# Fitting a minibinder to a bacterial RNase H domain

How does a small protein grip a surface where oily and charged side chains lie side by side? Burying nonpolar groups is generally favorable, but polar groups stripped of water need new partners. This site on a bacterial RNase H type-1 domain-containing protein poses that problem across its helices and loops.

Target sequence: MSKVIIYTDGGARGNPGPAGAGVVIADEQGNVLKEISQFLGTRTNNWAEYQAIILGLQYLKKFLGKEKLQKSSVEVHTDSELVVKQLRGEYQVKKETLFSQFIAVNNMRVTDFPNITFTHVRREKNKKADKLANDAMDRGENSKENMSLSL

The binder has 92 residues and meets the site with a long N-terminal loop and two helices.

Starting binder sequence: NDNEPLPPIEDGGEAQAESDADSGLTLAEKLETLQQMARELAENIRVYEANKGKMTRGERMMERLMIEMLKKFLAAAKKNYLAKKAKDEAAQ

Modelled complex:
Amino acid sequence: MSKVIIYTDGGARGNPGPAGAGVVIADEQGNVLKEISQFLGTRTNNWAEYQAIILGLQYLKKFLGKEKLQKSSVEVHTDSELVVKQLRGEYQVKKETLFSQFIAVNNMRVTDFPNITFTHVRREKNKKADKLANDAMDRGENSKENMSLSL
Amino acid sequence: NDNEPLPPIEDGGEAQAESDADSGLTLAEKLETLQQMARELAENIRVYEANKGKMTRGERMMERLMIEMLKKFLAAAKKNYLAKKAKDEAAQ
């Protein structure tokens, strides 16, 4: 069974504030298969964390297809213990703004990813995803600043 | 099989950086979310029932726990929707 690791990080500058998602998809040897860096607009930290996971799973589903996914072990790594425990059914999700995102992740887990786990990792083990999330926030903030100056 | 007791789903003690009352969702948006959740819960149940014969005991217990969590989501979303509706009607 081949192994794929998805490193995800979502963050916001302010809660809510300018938010970004960072995703790194890698094989077991550490070869990077895909990086995603996306500005999310104004969001909360937890909203951004869930969105990063959604982006990674959507890409991997399309990239591998159903047949390969059934023969693949997928590990999602994030530095949010809360989100990991929510996705394991151990903690409730009380934030109404997260309901649709939680359901989207859980639906993909059930229907598309037979061999998936969610793992809490320390921030030091998630630096590439963190950088991609911050790069996205920087791009979003810089676009807004440049637009203001031109007016 | 499905009669085995589930472990409790914990509150998690969420550190709230924002209030749920200030989610920004309108009454119509809360209704849309509620309807989406109902559809997704039904789909998750359908898929679980179709596949449970191929699952280990641990896998079935985890899936049952998730379905119960989704039911809690739906109940909470309904409560929030009805509370918002009542407040809107009381205000005008």

All structures and binding outcomes here are computational estimates, and none has been measured. Each variant is made from the best design so far, called the incumbent, and compared with it. Residues belong to the binder unless marked as the target's.

## 1. Phe73→Ile

Q: What is the predicted binding outcome of Phe73→Ile?

A: A large improvement. On helix 2, Phe73 rests against the target's Val93 and Phe102. Isoleucine keeps both and also reaches target Phe99, suggesting that a compact, branched side chain fits this hydrophobic patch better than a flat ring. In the loop, Ala15 and Gln16 gain contact with target Leu82. This variant becomes the incumbent.

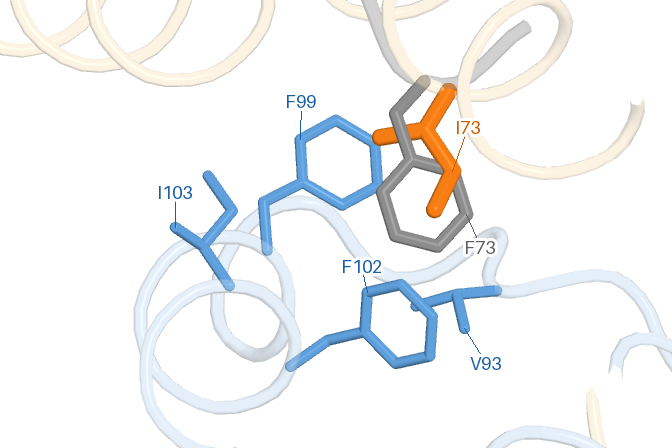
Phe73→Ile beside target Val93, Phe99, Phe102 and Ile103, with the old side chain gray, the new one orange and target residues blue. These views use one predicted model apiece and draw its polar contacts as dashes; the description keeps to bonds found in a majority of the models.

## 2. Leu65→Tyr

Q: Is modelled binding worse or better with Leu65→Tyr?

A: Worse. Leu65, on helix 2, lies against target Gly89, which tyrosine only grazes. Glycine offers little beyond backbone, and the larger, stiffer ring may be unable to settle against it. The incumbent keeps leucine.

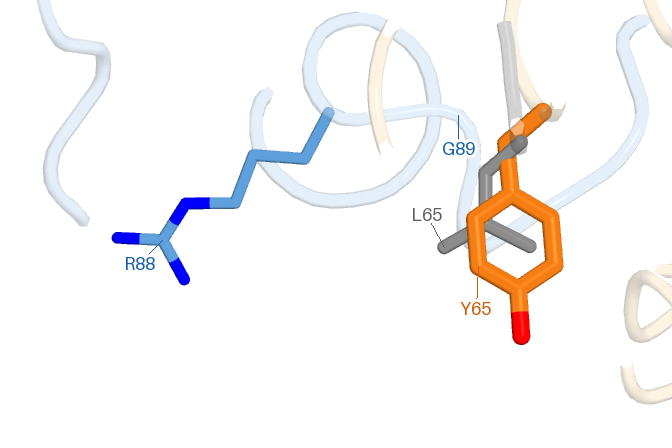
Leu65→Tyr beside target Arg88 and Gly89.

## 3. Ala77→Glu

Q: Is the Ala77→Glu variant predicted to gain or lose affinity?

A: It loses a great deal. Ala77, on helix 2, touches target Phe99. Glutamate preserves that contact but brings a negative charge close to target Glu96. Repulsion, together with the cost of placing a carboxylate beside a nonpolar ring, probably explains the loss. Alanine stays.

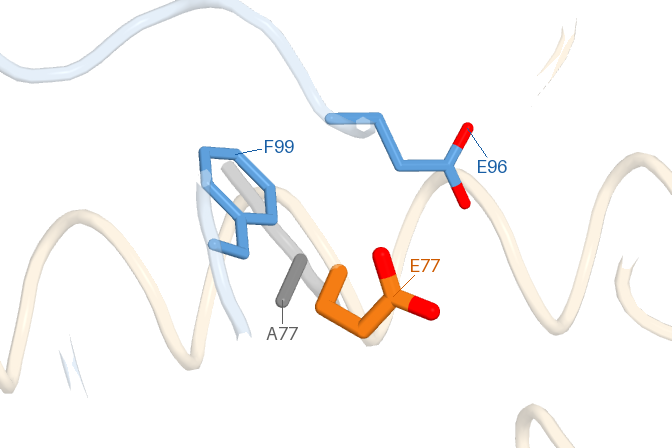
Ala77→Glu with target Glu96 and Phe99.

## 4. Leu70→Val

Q: Would one expect the Leu70→Val variant to bind less well than the incumbent?

A: No, comparable binding is expected. Leucine at this helix 2 position meets target Phe102, whereas the shorter valine meets target Ile103. One nonpolar contact appears to stand in for the other. The hydrogen bond from Asn44 to target Asn106 also goes, without evident net cost. The incumbent stands.

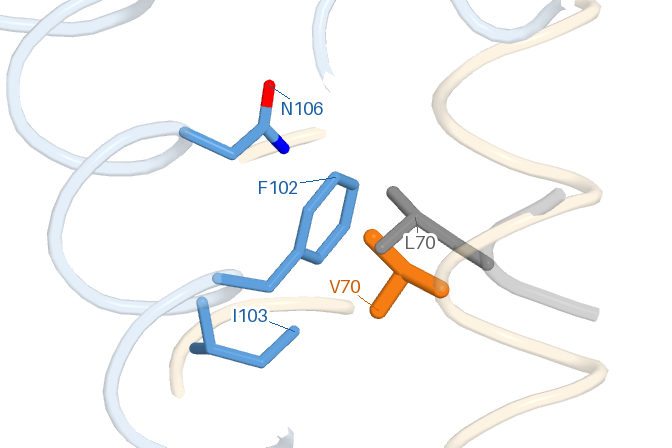
Leu70→Val near target Phe102, Ile103 and Asn106.

## 5. Ala15→Ser

Q: What is the computed binding outcome of Ala15→Ser?

A: No meaningful shift. This loop position trades contact with target Leu82 for a hydrogen bond from its backbone to target Lys95. Nearby, Glu14 engages the target's Leu82 and Gln86 while Gln16 loses contacts. The loop seems to have alternative arrangements of similar worth, and serine is not adopted.

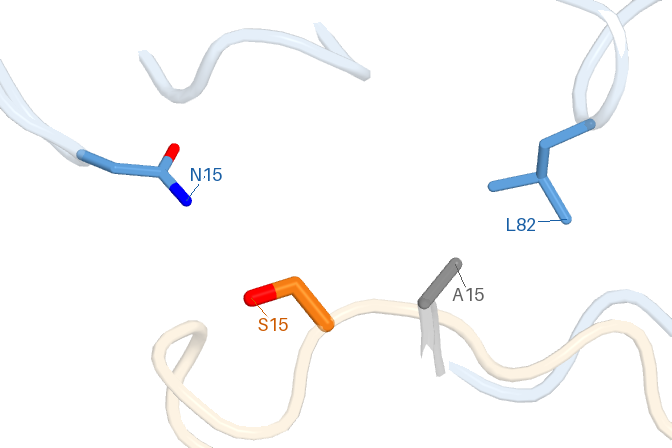
Ala15→Ser near target Asn15 and Leu82.

## 6. Lys30→His

Q: Is predicted binding worse or better with Lys30→His?

A: Worse. From helix 1, Lys30 lies along target Glu96 and forms a salt bridge with it. Histidine offers a hydrogen bond instead, and Leu25 loses touch with the same glutamate. Being shorter and mostly neutral, histidine is probably a poorer partner for this charge. Lysine remains.

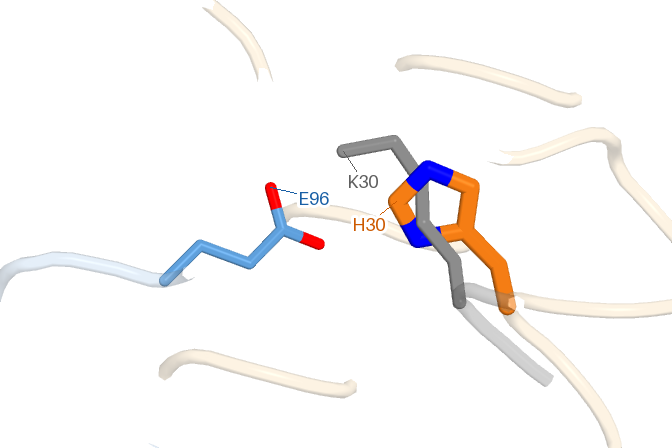
Lys30→His opposite target Glu96.

## 7. Ser23→Glu

Q: Does the Ser23→Glu variant gain or lose modelled affinity?

A: It loses affinity. Ser23, in the loop, sits against target Glu96 and hydrogen-bonds to it, while glutamate finds no lasting partner. A carboxylate cannot donate a hydrogen bond as a hydroxyl does, and the target's acid probably repels it. Serine is kept.

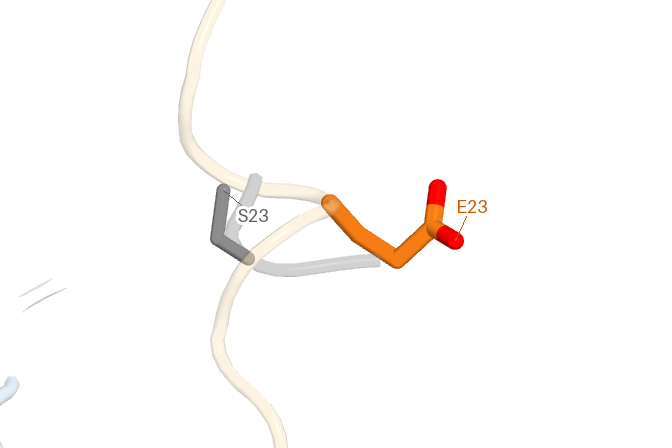
Ser23→Glu, with the old binder overlaid on the new pose and no target residue near enough to draw.

## 8. Met66→Gln

Q: Would one anticipate weaker binding from the Met66→Gln variant than from the incumbent?

A: Yes, weaker binding is predicted. Met66, on helix 2, nestles among the target's Leu87, Arg88, Phe102 and Asn106. Glutamine exchanges that packing for a hydrogen bond to the backbone of target Leu87 and contact with target Arg109. The amide apparently cannot repay the lost nonpolar burial, so methionine stays.

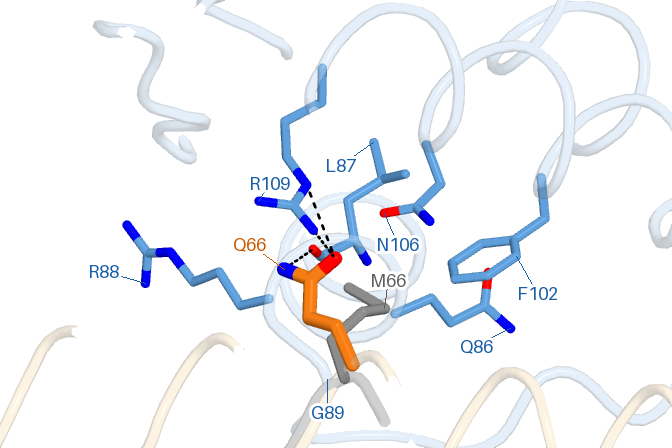
Met66→Gln among target Leu87, Arg88, Phe102, Asn106 and Arg109.

## 9. Glu40→Asp

Q: What binding outcome is predicted for Glu40→Asp?

A: No appreciable change. Although shorter by a methylene, aspartate at this helix 1 position still touches the target's Ile103 and Asn107 and hydrogen-bonds to the latter. The extra reach of glutamate seems unnecessary, but the incumbent is not displaced.

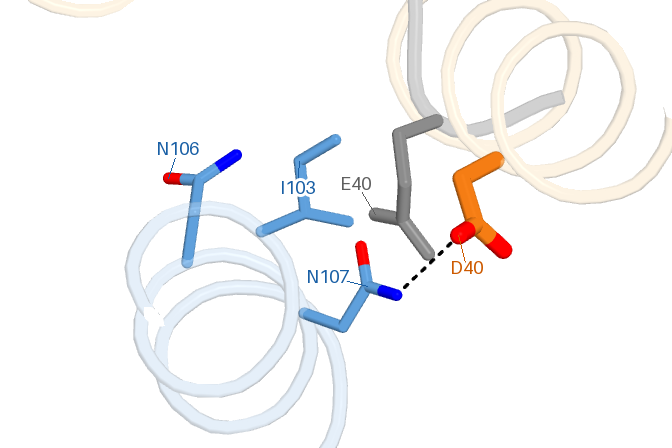
Glu40→Asp facing target Ile103, Asn106 and Asn107.

## 10. Lys72→Leu

Q: Is computed binding worse or better with Lys72→Leu?

A: Neither; it is essentially unchanged. Lys72, on helix 2, leans on target Gln92, and leucine makes no consistent contact with the target. The lysine's contact, which involves no salt bridge, probably contributes little. The replacement is not carried forward.

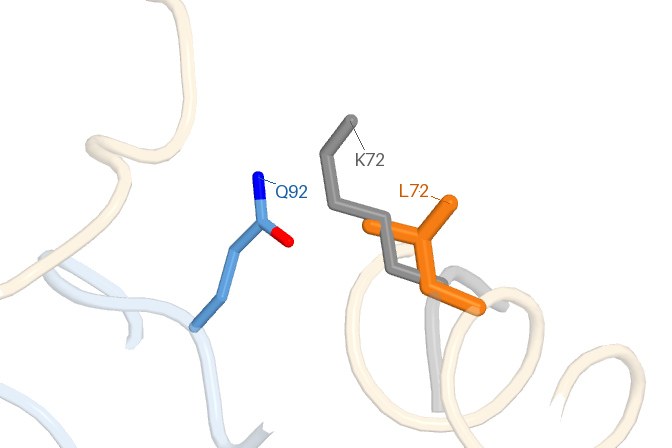
Lys72→Leu near target Gln92.

## 11. Leu65→Tyr/Ile73→Trp

Q: Is the Leu65→Tyr/Ile73→Trp variant expected to gain or lose affinity?

A: It loses heavily. In the incumbent, Leu65 covers target Gly89 and Ile73 meets the target's Val93, Phe99 and Phe102. The variant has no reliable predicted placement, so its contacts cannot be read. Tyr65 is already unfavorable alone, and tryptophan may overcrowd the hydrophobic patch, but its effect is not isolated. Neither replacement is kept.

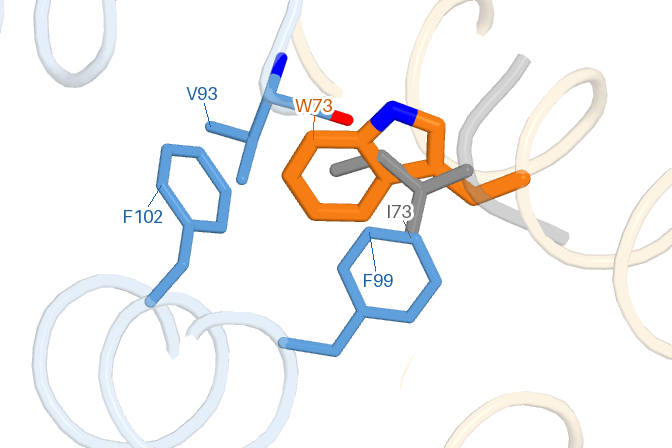
Ile73→Trp with target Val93, Phe99 and Phe102.

## 12. Glu40→Met

Q: Would one expect Glu40→Met to weaken binding relative to the incumbent?

A: No, similar binding is expected. Methionine gives up the hydrogen bond to target Asn107 but lies across the target's Ile103, Asn106 and Asn107. Broader packing may offset the lost bond, and position 40 does not seem to need a negative charge. The incumbent holds.

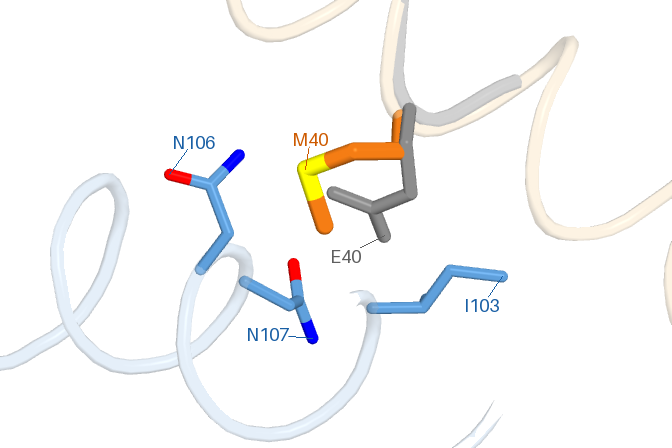
Glu40→Met facing target Ile103, Asn106 and Asn107.

## 13. Met66→His

Q: What is the modelled binding outcome of Met66→His?

A: A reduction. Histidine touches the target's Arg88 and Arg109, and hydrogen-bonds to the latter and to the backbone of target Leu87. Like glutamine, however, it lacks methionine's packing against the target's Leu87, Phe102 and Asn106. Both variants suggest that a flexible nonpolar chain is worth more here than added hydrogen bonds. Met66 stays.

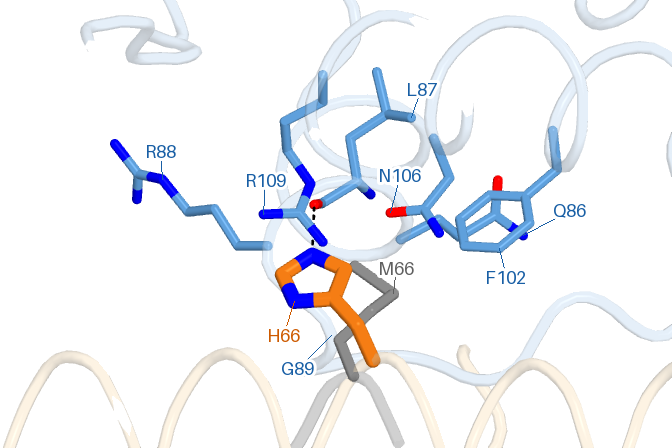
Met66→His among target Leu87, Arg88, Phe102, Asn106 and Arg109.

## 14. Met62→Phe/Asn80→Lys

Q: Is binding predicted to be worse or better with Met62→Phe/Asn80→Lys?

A: Neither; it is about the same. Both positions are on helix 2. Phenylalanine keeps methionine's contact with target Arg109 and adds target Arg88. Lysine still touches target Glu96 but lacks asparagine's hydrogen bond, and no salt bridge appears despite the opposite charges. The replacements may cancel or each be neutral, and neither is adopted.

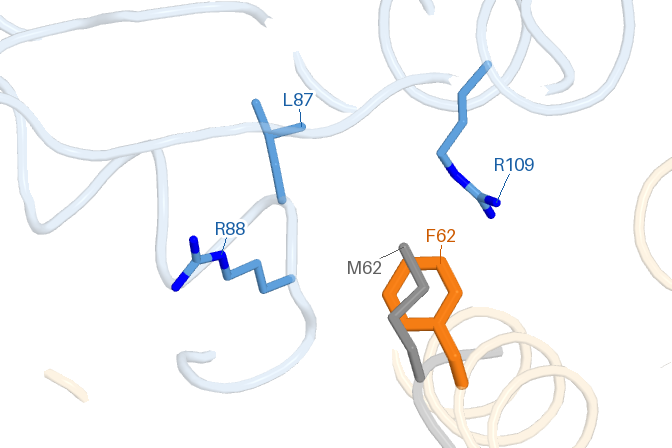
Met62→Phe beside target Leu87, Arg88 and Arg109.

## 15. Ala15→Val/Ile73→Ala

Q: Does the Ala15→Val/Ile73→Ala variant gain or lose predicted affinity?

A: It loses by a wide margin. Ala73 retains target Phe99 but no longer reaches the target's Val93 or Phe102. Val15 leaves target Leu82 and merely brushes the target's Lys94 and Lys95, and the binder shifts on the site. An underfilled hydrophobic patch is a plausible cause, although the two effects cannot be separated. The incumbent stands.

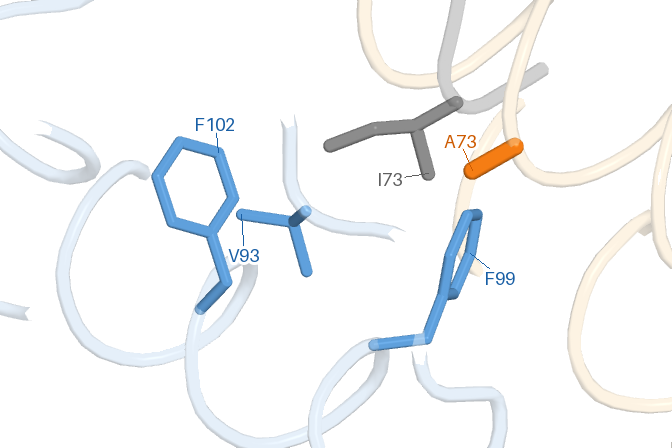
Ile73→Ala with target Val93, Phe99 and Phe102.

## 16. Glu40→Ser/Met62→Tyr

Q: Would one anticipate the Glu40→Ser/Met62→Tyr variant binding less well than the incumbent?

A: No, better binding is predicted. Serine keeps the hydrogen bond to target Asn107 while shedding glutamate's packing. Where Met62 touches only target Arg109, tyrosine lies against the target's Arg88 and Arg109, and hydrogen-bonds to the latter and to the backbone of target Leu87.

An aromatic ring tipped with a hydroxyl plausibly suits this mix of arginines and accessible backbone, but neither replacement is tested alone, so the gain belongs to the pair. Both enter the new incumbent.

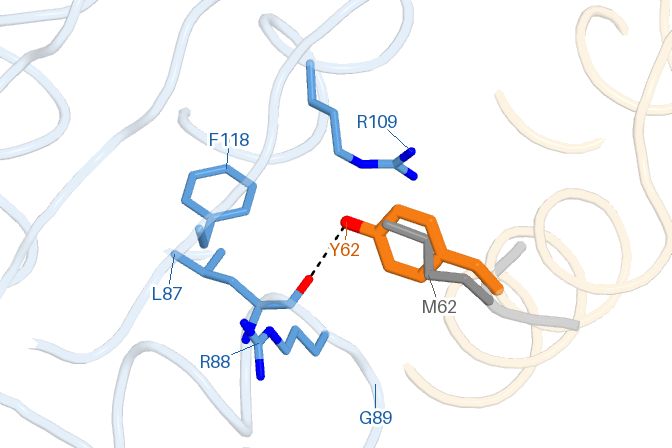
Met62→Tyr among target Leu87, Arg88, Gly89, Arg109 and Phe118.

## 17. Glu14→Asp/Tyr62→Phe

Q: What binding outcome is computed for Glu14→Asp/Tyr62→Phe?

A: No meaningful shift. In the loop, aspartate preserves the hydrogen bonds to target Gln86 and the backbone of the target's Lys94 and Lys95, while trading packing against Lys95 for target Leu82. Phenylalanine stays against the target's Arg88 and Arg109 but loses tyrosine's hydrogen bonds. Either those bonds matter little or Asp14 compensates. The incumbent keeps Glu14 and Tyr62.

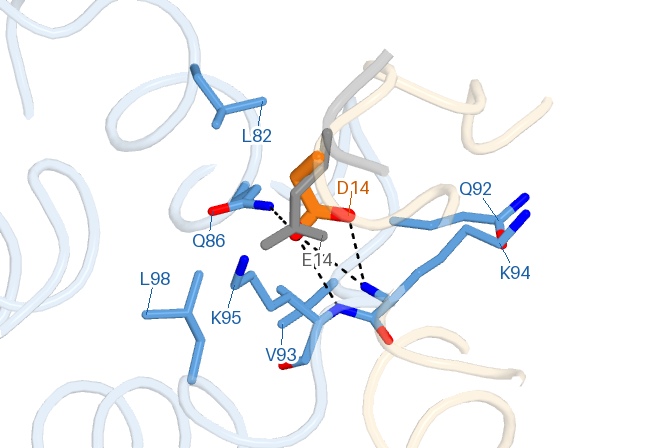
Glu14→Asp near target Leu82, Gln86, Lys94 and Lys95.

## 18. Met37→Ala

Q: Is modelled binding worse or better with Met37→Ala?

A: Better. Met37, on helix 1, contacts the target's Phe99 and Ile103, whereas alanine scarcely reaches the latter. Its neighbors take up that surface: Thr33 now meets target Phe99, Gln36 meets target Ile103, and Lys30 gains packing against target Glu96. Removing bulk may let the helix seat more closely, even though Leu70 loses contact with target Phe102. This variant becomes the incumbent.

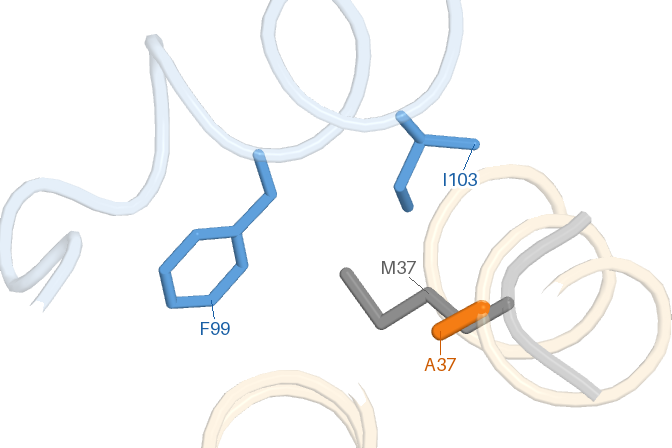
Met37→Ala facing target Phe99 and Ile103.

## What this target wants from a binder

The best design overall carries Met37→Ala/Glu40→Ser/Met62→Tyr/Phe73→Ile. It is predicted to bind far better than the starting design, and its interface is modelled with confidence.

Final binder sequence: NDNEPLPPIEDGGEAQAESDADSGLTLAEKLETLQQAARSLAENIRVYEANKGKMTRGERMYERLMIEMLKKILAAAKKNYLAKKAKDEAAQ

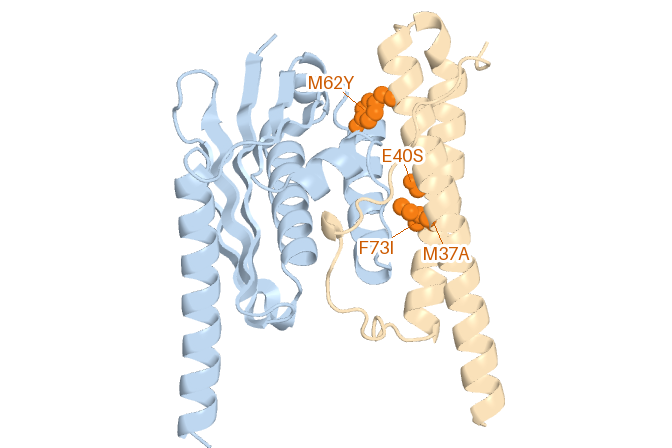
The whole final complex, with the target pale blue, the binder pale orange and side chains that differ from the start as orange spheres.

The predictions favor a nonpolar center on helix 2 with side chains of the appropriate size. Ile73 spans the target's Val93, Phe99 and Phe102, and does far better than phenylalanine; paired variants containing tryptophan or alanine there fare very poorly. Position 66 prefers methionine to glutamine or histidine against the target's Leu87 and Phe102, and position 65 prefers leucine to tyrosine. On helix 1, alanine beats methionine at 37, apparently by making room for its neighbors.

Around target Glu96, the predictions favor a positive charge at Lys30, a hydrogen-bond donor at Ser23 and a small neutral side chain at Ala77. They argue against acids at 23 or 77.

Toward the edge, they favor Tyr62 against the target's Arg88 and Arg109 in combination with Ser40 at target Asn107, although the need for the tyrosine hydroxyl remains unsettled. Positions 15, 40, 70 and 72 tolerate the single replacements tried, so they appear to offer more freedom than the positions that carry the interface.